Substitutions in a minibinder against a DUF2063 domain-containing protein

The target, from a DUF2063 domain-containing protein of Nitrosomonadales: MNNDREHIALSAYLNLLERNGISKMLIRQRELVILKLIPYLEEIHTDGFSFRNAVDTYFKQIDQSQWATCLPVIRDYFSFWSNDIKAIIALNQDHAFGVNPTEWAPIEADLKQLWNSLDEIILTTSEAQPLESYEMELRKSGADDFFVVACKKLVKLLLLLLRSAPHKQPVAYRKALDANLTLFSSAEAYKVSLKVGREFYYFWKGDASAPNFMQPALAMAA

The starting minibinder, 90 residues long: MTKEEVKELVEEIIEEHKETDDPDIFESIIERLHDLFDDNKDVLDEDKYKEKLSKVENHYFNFSGPDSGMSLSDYKEEQTELLKNLLAAL

Structure prediction before any mutation:
Amino acid sequence: MNNDREHIALSAYLNLLERNGISKMLIRQRELVILKLIPYLEEIHTDGFSFRNAVDTYFKQIDQSQWATCLPVIRDYFSFWSNDIKAIIALNQDHAFGVNPTEWAPIEADLKQLWNSLDEIILTTSEAQPLESYEMELRKSGADDFFVVACKKLVKLLLLLLRSAPHKQPVAYRKALDANLTLFSSAEAYKVSLKVGREFYYFWKGDASAPNFMQPALAMAA
Amino acid sequence: MTKEEVKELVEEIIEEHKETDDPDIFESIIERLHDLFDDNKDVLDEDKYKEKLSKVENHYFNFSGPDSGMSLSDYKEEQTELLKNLLAAL
């Protein structure tokens, strides 16, 4: 019981939430969801199919109105339960919940709402100036309008995560980037998020050589 | 803090860096360097250290991610040299 892999995985998940500045109240709410799930995970095979069946069994025992609240928490937890470090970064592995989204958008409902509203977010001057500079360099690199819009949304997510961090602290940026990488279901979204996060770091930091770290637009020019 | 005290702390950090393989300590070193220089701008010449501090921070940023292909041995050797260049700029 005390060394159950399910509880070790829960501790790792909760520690990630704490490191990302999630309130103790929200962390406790997520903990309670997983604590109720864990009895259904004991003695099952460590694979996505067995996990999905256990989750389905648990959902039959709770009010249907709770499913939308519990599901995002359980999906996050799965990556820790399966002990797959790369799955923490990419939430949409083929066998996790029987979902294989090919679309760009985030898979979590709350994140889809945030994603759709990012254009309405008002940035401070210190946030907006680096983003404007980054956008200019993206366009110089040959990025089309759709790609630029996606990159700007990814930068806005990063900037929102950074609002609670110590000012210009490089470790905080790395942590925000790693958290942001876990929000998307596809390998292509992960690669774009990583590209954007690595390039924007230099603009956010105020490094005068930031344009030199832009990836070449080889895919656009080829 | 005085300029000499800043130098002494950077020297201690270089020795700590050489003696560890612990990722949490590499992270702590970057946090402490950032705060040390930010808190002591009044006794330092920012134009002399700014670029070198940035190189130290950038090298950690590039090493620390799950996407890094840099070996621990290469990181330690390269970061030690960058830290010494930063110290020399003080």
């Amino acid at each position: 019981m005390n060394n159950d892999r399910e509880h070790i995985a829960l501790s790792a998940y909760l520690n990630l939430l704490e490191r990302n500045g999630i309130s103790k109240m929200l962390i406790r709410q997520r903990e309670l969801v997983i604590l109720k799930l864990i009895p259904y995970l004991e003695e099952i095979h460590t694979d996505g199919f067995s996990f999905r069946n256990a989750v389905d069994t648990y959902f039959k025992q709770i009010d249907q109105s709770q499913w939308a609240t519990c599901l995002p928490v359980i999906r996050d937890y799965f990556s820790f339960w399966s002990n797959d470090i790369k799955a923490i970064i990419a939430l949409n592995q083929d066998h996790a919940f029987g979902v294989n989204p090919t679309e760009w958008a985030p898979i979590e409902a709350d994140l889809k709402q945030l994603w759709n509203s990012l254009d309405e977010i008002i940035l401070t001057t210190s946030e907006a100036q680096p983003l404007e500079s980054y956008e200019m360099e993206l366009r110089k690199s040959g990025a089309d309008d759709f790609f630029v819009v996606a990159c700007k949304k990814l930068v806005k997510l990063l900037l929102l995560l950074l609002r609670s961090a110590p000012h210009k602290q490089p470790v905080a940026y790395r942590k925000a980037l790693d958290a942001n990488l876990t929000l998307f279901s596809s390998a292509e979204a992960y690669k774009v998020s990583l590209k954007v996060g690595r390039e924007f770091y230099y603009f956010w930091k105020g490094d005068a050589s930031a344009p030199n770290f832009m990836q070449p637009a080889l895919a656009m020019a080829a | 803090m005085t300029k000499e005290e800043v130098k002494e702390l950077v020297e201690e950090i270089i020795e700590e860096h050489k003696e560890t393989d612990d990722p949490d300590i590499f992270e702590s070193i970057i946090e402490r360097l950032h705060d040390l220089f930010d808190d002591n701008k009044d006794v330092l010449d920012e134009d002399k250290y700014k670029e070198k501090l940035s190189k130290v921070e950038n090298h950690y940023f590039n090493f620390s991610g799950p996407d890094s292909g840099m070996s621990l041995s290469d990181y330690k050797e390269e970061q030690t040299e960058l830290l010494k260049n930063l110290l020399a700029a003080l």

The site was a largely helical surface of the target. Pro170 and Val171 offered a small nonpolar patch beside a loop bearing His167, Lys168 and Gln169. The rest mixed hydrophobic and aromatic residues (Tyr173, Leu177, Leu194, Tyr201 and Tyr202) with basic ones (Arg174, Lys175, Arg198 and Lys205). The binder met this surface with its second and third helices and the loop following the third.

All structures were computed, and every statement about binding is a prediction drawn from the score of a modeled interface, not a measurement. Each round was compared with the parent, meaning the best design up to that point.

1. The substitution p.Gly65Trp was computed to be highly unfavorable. Gly65, in the binder's loop, had only grazed target Arg174, and the variant could not be placed reliably on the target. Tryptophan may have crowded this spot, or the loop may have needed a backbone shape that glycine adopts more easily.

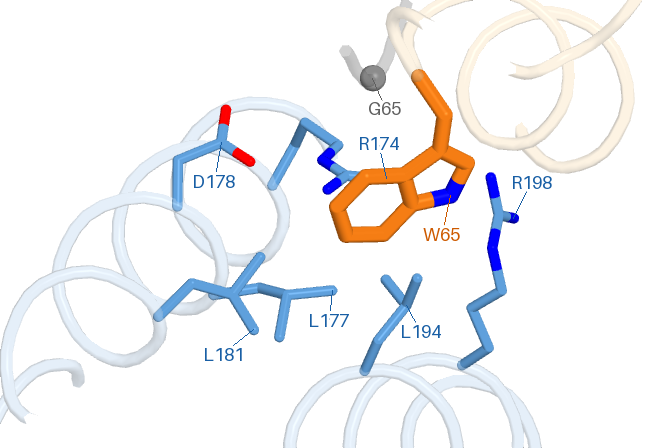
Binder p.Gly65Trp on the parent's pose, with the old side chain gray, the new one orange and target residues, including Arg174, Leu177 and Arg198, blue. Throughout, dashed lines are the polar contacts of just the one model drawn; the text goes by what most predictions agree on, which may be fewer bonds.

2. The variant p.Asp35Thr/p.Asn58Met/p.Ser64Gln was far inferior by the score. In the parent's third helix, Asn58 had hydrogen-bonded to target Tyr201 and Lys205 and Ser64 had rested against Arg174, while Asp35 in the second helix had scarcely reached Gln169. No dependable complex emerged. Methionine cannot reproduce the hydrogen bonds of an amide, a plausible cost, although the three effects were not separated.

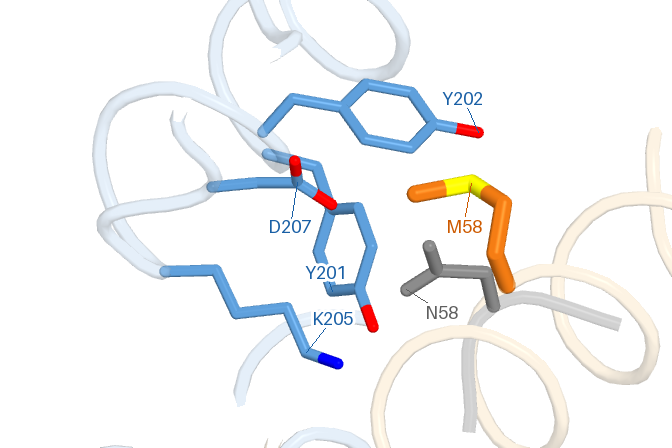
Binder p.Asn58Met on the parent's pose, near target Tyr201, Tyr202 and Lys205.

3. With p.Tyr60Ile, the design was expected to be a much weaker binder. Tyr60, in the binder's third helix, had made only glancing contact with target Val171, and the variant's placement was uncertain. So slight a contact did not explain so large an effect.

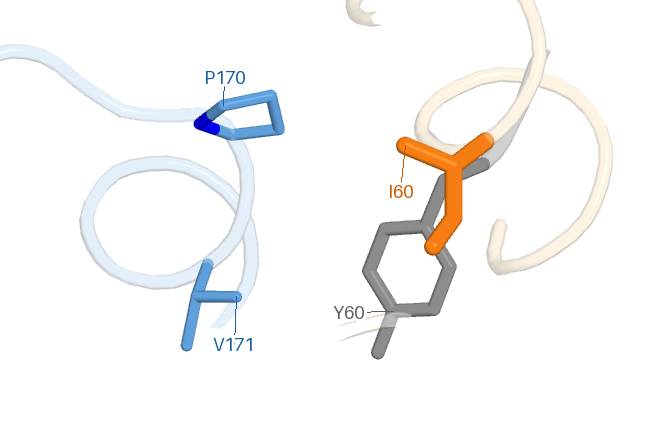
Binder p.Tyr60Ile beside target Pro170 and Val171.

4. The combination p.Glu27Asp/p.His34Tyr/p.Ser64His was inferior by the score. In the binder's second helix, Glu27 had formed a salt bridge with target Lys175 and His34 had lain against Gln169 and Pro170. Aspartate keeps the charge with less reach, and the other two substitutions add bulk. Any could have contributed, and the model was too uncertain to distinguish them.

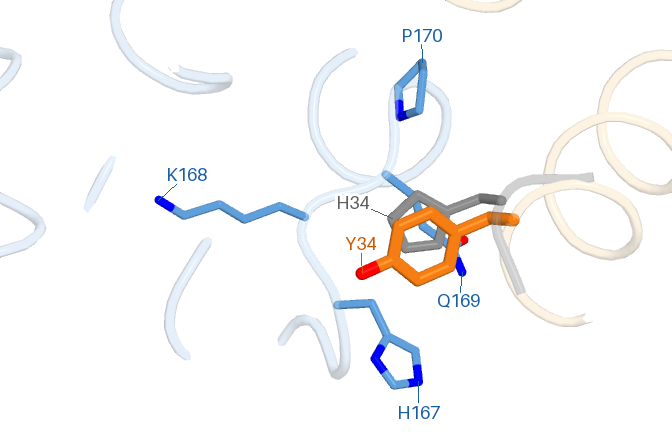
Binder p.His34Tyr beside target His167, Gln169 and Pro170.

5. A much weaker binder was expected from p.Phe61Met. From the third helix, Phe61 had nestled among target Tyr173, Arg174, Leu177, Arg198 and Tyr201; the variant had no trustworthy fit. Methionine is also hydrophobic, but its flexible chain probably could not stand in for a broad, flat ring among tyrosines and arginines.

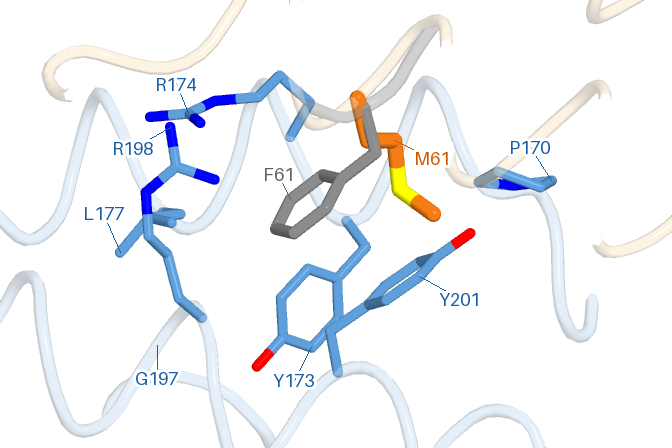
Binder p.Phe61Met on the parent's pose, among target Tyr173, Arg174, Leu177, Arg198 and Tyr201.

6. The substitution p.Ser54Gln was computed to be about neutral and was not carried forward. Ser54, in the binder's third helix, had hydrogen-bonded to target Lys205, whereas glutamine leaned on Asp207. Binder Glu57 and Asn58 also lost contacts with Lys205, while Ile30 gained one with target Pro170. The gains and losses may have roughly canceled.

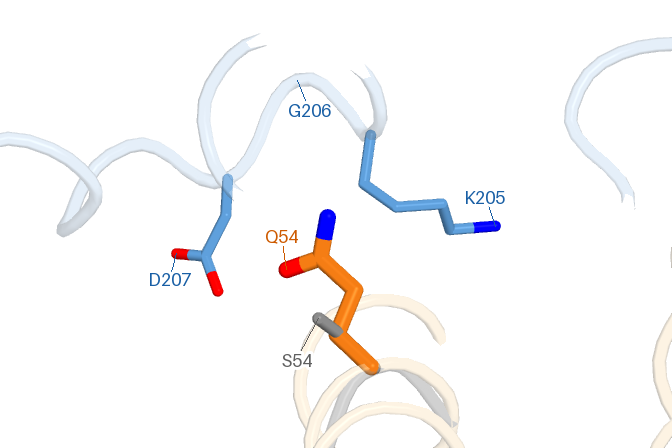
Binder p.Ser54Gln near target Lys205 and Asp207, with the parent overlaid on the new pose.

7. By the score, p.Ile30Val/p.Phe61Tyr/p.Asn62Ser was far inferior. Binder Ile30 had touched target Val171, and Asn62 had lain at the fringe of Arg198 and Tyr202. The variant's orientation was unresolved. Adding a hydroxyl to the closely surrounded ring at position 61 may have been costly, but the two shortened side chains could also have mattered.

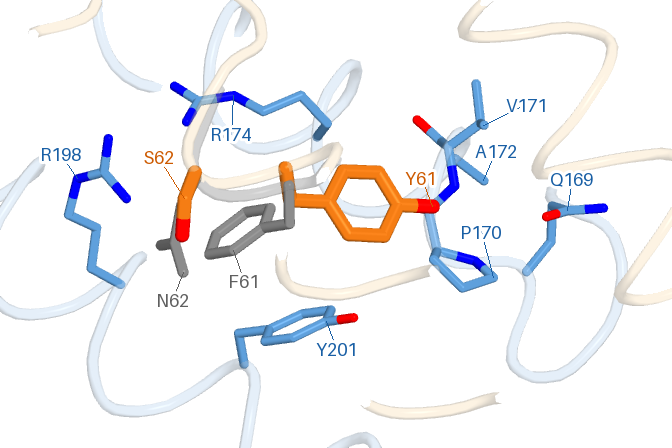
Binder p.Phe61Tyr/p.Asn62Ser on the parent's pose, near target Arg174, Arg198 and Tyr201.

8. With p.Ile30Met, the score was essentially unchanged, and the parent was retained. Isoleucine in the binder's second helix had sat against target Val171, which methionine only brushed. Close packing at this position therefore seemed to contribute little.

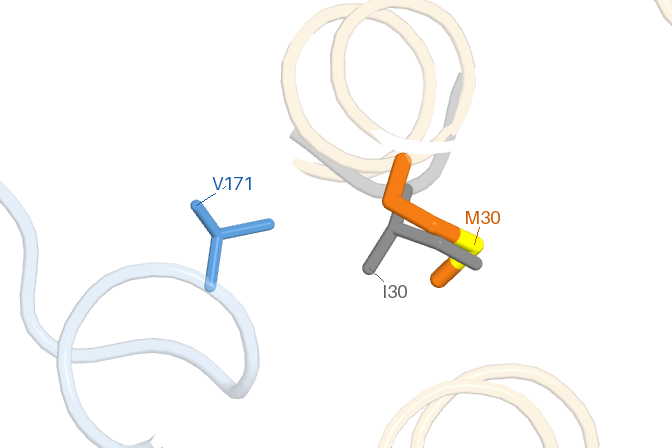
Binder p.Ile30Met beside target Val171.

9. The set p.His34Ser/p.Phe61Tyr/p.Asn62Arg was computed to be strongly unfavorable. It gave no reliable complex. Serine removed the binder ring that had met target Gln169 and Pro170, and arginine brought positive charge near target Arg198. Tyr61 was shared with round 7, which cast suspicion on it, though it was never tested alone.

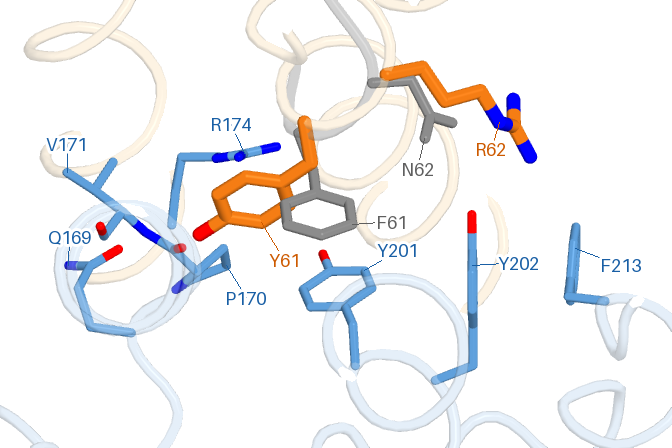
Binder p.Phe61Tyr/p.Asn62Arg on the parent's pose, near target Arg174, Tyr201 and Tyr202.

10. The variant p.Glu27Ile/p.Glu57Gln/p.Tyr60Ala was expected to be a far weaker binder. Binder Glu27 and Glu57 had formed salt bridges with target Lys175 and Lys205, respectively, and the variant could not be positioned with confidence. Removing acidic groups opposite a basic surface was one possible cause, and losing the ring at position 60, as in round 3, was another.

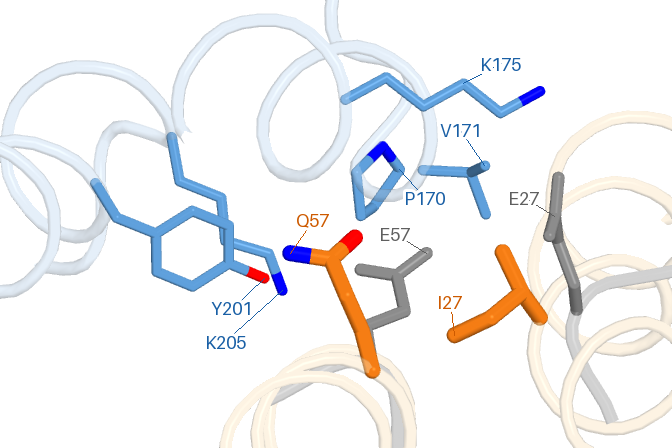
Binder p.Glu27Ile/p.Glu57Gln on the parent's pose, near target Val171, Lys175 and Lys205.

11. The substitution p.Tyr60Trp was far superior by the score, and this variant became the parent. Where tyrosine had hardly reached target Val171, tryptophan lay against Pro170, Val171 and Arg174. Its larger ring system probably covered nonpolar surface that tyrosine had left open. A need for broad, flat contact would also account for the result with isoleucine.

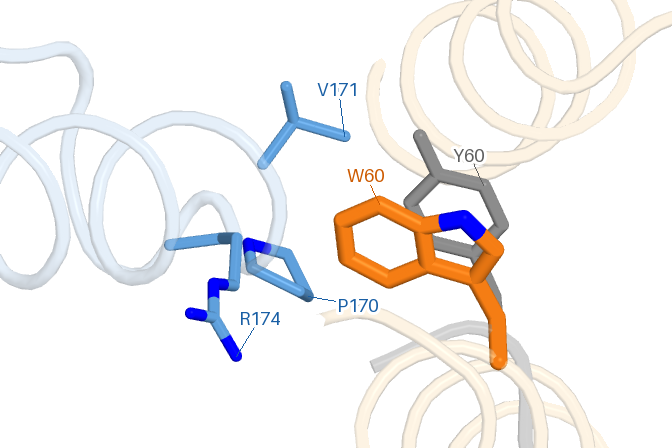
Binder p.Tyr60Trp beside target Pro170, Val171 and Arg174.

12. On the Trp60 parent, p.Glu57Leu/p.Asn62Met/p.Ser64Trp was computed to be very unfavorable. Binder Glu57 had paired with target Lys205, Asn62 had hydrogen-bonded to Tyr202, and the Ser64 backbone had bonded to Arg174 and Arg198. No credible arrangement was found for the variant. The hydrophobic replacements probably disrupted this polar network, although their individual shares were unknown.

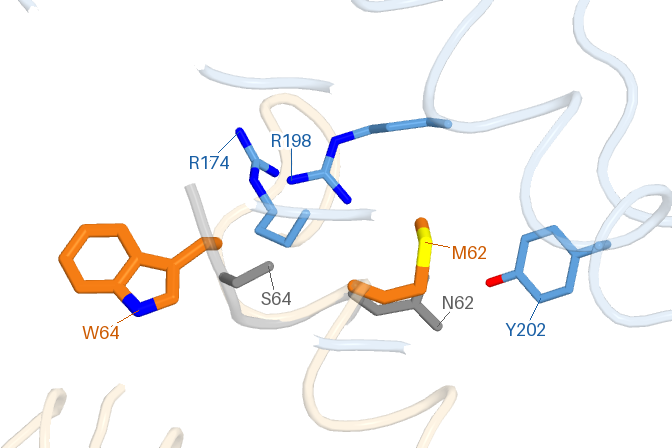
Binder p.Asn62Met/p.Ser64Trp on the parent's pose, near target Arg174, Arg198 and Tyr202.

13. With p.Asn58His, a much weaker binder was expected. Binder Asn58 had hydrogen-bonded to target Tyr201, Lys205 and Asp207 while touching Tyr202; the contacts of histidine could not be established. Histidine can also donate and accept hydrogen bonds, so the position apparently required the size and geometry of asparagine as well as polarity.

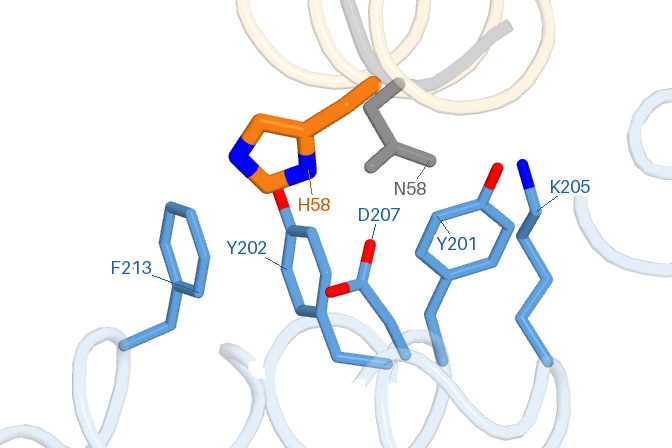
Binder p.Asn58His on the parent's pose, near target Tyr201, Lys205 and Asp207.

14. The substitution p.Phe61Leu was greatly inferior by the score. Binder Phe61 had still occupied the pocket lined by target Tyr173, Arg174, Leu177, Arg198 and Tyr201, and leucine yielded no convincing complex. Together with round 5, this suggested that hydrophobicity was insufficient without the shape of the phenyl ring.

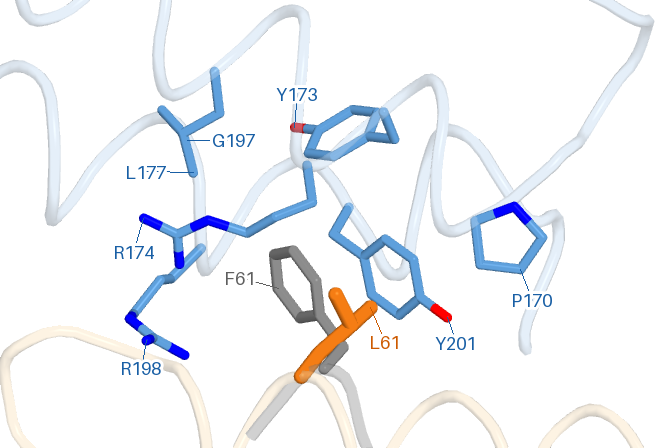
Binder p.Phe61Leu on the parent's pose, among target Tyr173, Leu177, Arg198 and Tyr201.

15. The combination p.Glu31Ile/p.Asn58Trp/p.Pro66Glu was computed to be highly unfavorable. Binder Glu31 had rested on target Val171, and Pro66 in the loop had skimmed Arg174 and Tyr190. The variant's binding mode remained undefined. Round 13 made the loss of Asn58 a likely cause, though the other substitutions could have added to it.

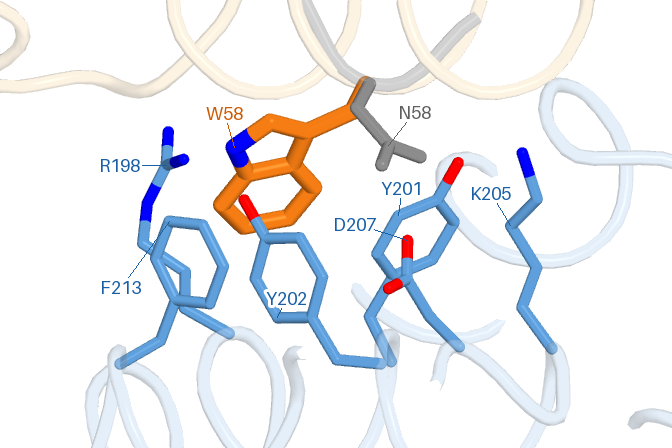
Binder p.Asn58Trp on the parent's pose, near target Tyr201, Tyr202 and Lys205.

16. The variant p.Asp24Leu/p.Asp38Tyr/p.Asn62Glu was expected to be a stronger binder, and all three substitutions were carried forward. In the binder's second helix, position 24 made no lasting target contact with either side chain, but Tyr38, unlike aspartate, settled against target His167. Glu62 preserved the hydrogen bond to target Tyr202. Binder His34 and Asp35 gained hydrogen bonds to His167, and Glu31 a backbone bond to Gln169, while Phe61 lost its backbone bond to target Arg198 and Ser64 those to Arg174 and Arg198. Closer engagement of the target's loop may have outweighed these losses, but no single substitution could be credited.

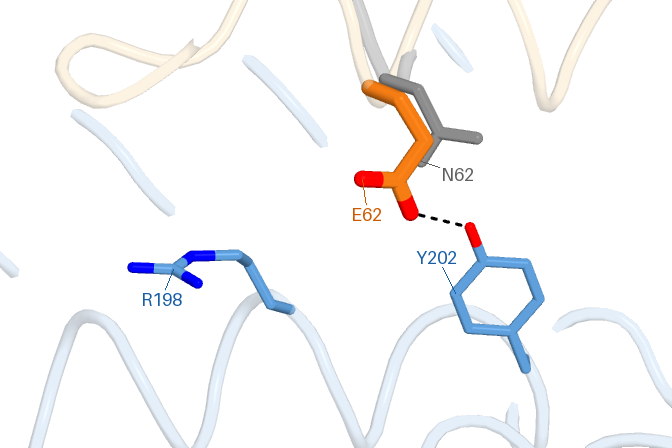
Binder p.Asn62Glu beside target Arg198 and Tyr202.

17. By the score, p.His34Lys was far inferior to the new parent. Binder His34 had fitted along the target from His167 to Pro170, hydrogen-bonding to His167 and the backbone of Lys168. With lysine, the placement became unreliable. A flexible cation probably could not reproduce the ring's fit and may have been repelled by target Lys168. The variants carrying tyrosine or serine here had also been inferior, albeit with other substitutions.

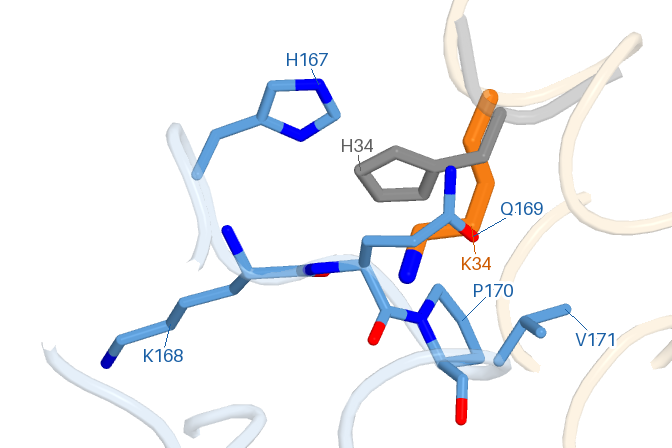
Binder p.His34Lys on the parent's pose, near target His167, Lys168, Gln169 and Pro170.

18. The substitution p.Asp67Trp was computed to be favorable and was kept. Asp67, in the binder's loop, had contacted target Leu194 and formed a salt bridge with Arg198. Tryptophan gave up the bridge but touched both residues and reached Leu177. The binder shifted: Phe61 and Glu62 gained packing with target Tyr202, and a backbone hydrogen bond to target Arg174 passed from Phe61 to Ser64. Covering the leucines plausibly repaid the lost charge pair, though the shift may also have helped.

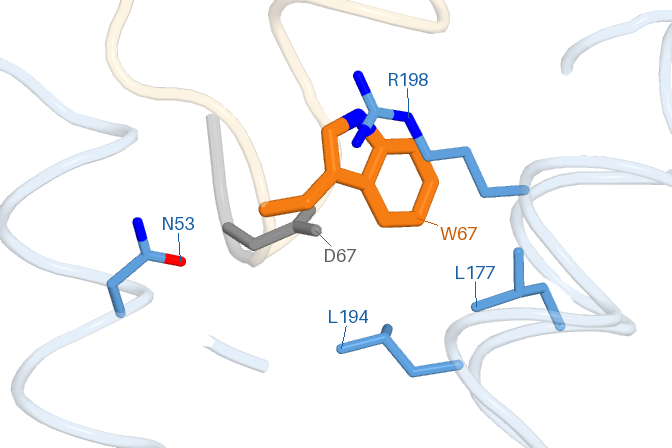
Binder p.Asp67Trp near target Leu177, Leu194 and Arg198, with the parent overlaid on the new pose.

The best design of the series carried p.Asp24Leu/p.Asp38Tyr/p.Tyr60Trp/p.Asn62Glu/p.Asp67Trp. Its interface was modeled with confidence, and it was expected to be a much stronger binder than the starting design.

Its sequence: MTKEEVKELVEEIIEEHKETDDPLIFESIIERLHDLFYDNKDVLDEDKYKEKLSKVENHWFEFSGPWSGMSLSDYKEEQTELLKNLLAAL

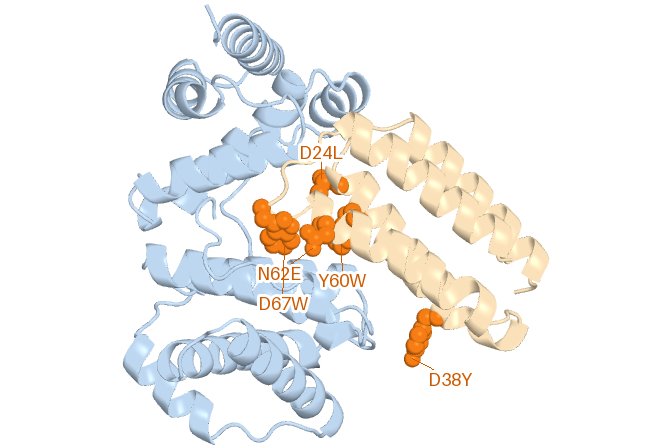
The whole final complex, with the target pale blue, the binder pale orange and the side chains that differ from the start as orange spheres.

Against this target, the predictions favored an aromatic center on the binder's third helix: phenylalanine at 61 for the pocket around target Tyr173, Leu177 and Tyr201, and tryptophan at 60 over Pro170, Val171 and Arg174. Another tryptophan, at binder position 67, extended this cover across target Leu177 and Leu194.

Around that center, they favored closely fitted polar groups. Single substitutions best supported binder Asn58, bonded to target Tyr201, Lys205 and Asp207, and binder His34, against the His167 loop. Support came only from combined substitutions for binder Glu57 and Glu62, which formed salt bridges with target Lys205 and Arg198 in the final model, and for binder Tyr38 beside target His167. Binder positions 30 and 54 tolerated methionine and glutamine, respectively.

The predictions argued against aliphatic side chains at binder positions 60 and 61, larger residues at 58, lysine at 34 and tryptophan in place of Gly65. Less directly, they disfavored tyrosine at 61 and the removal of acidic groups facing the target's lysines.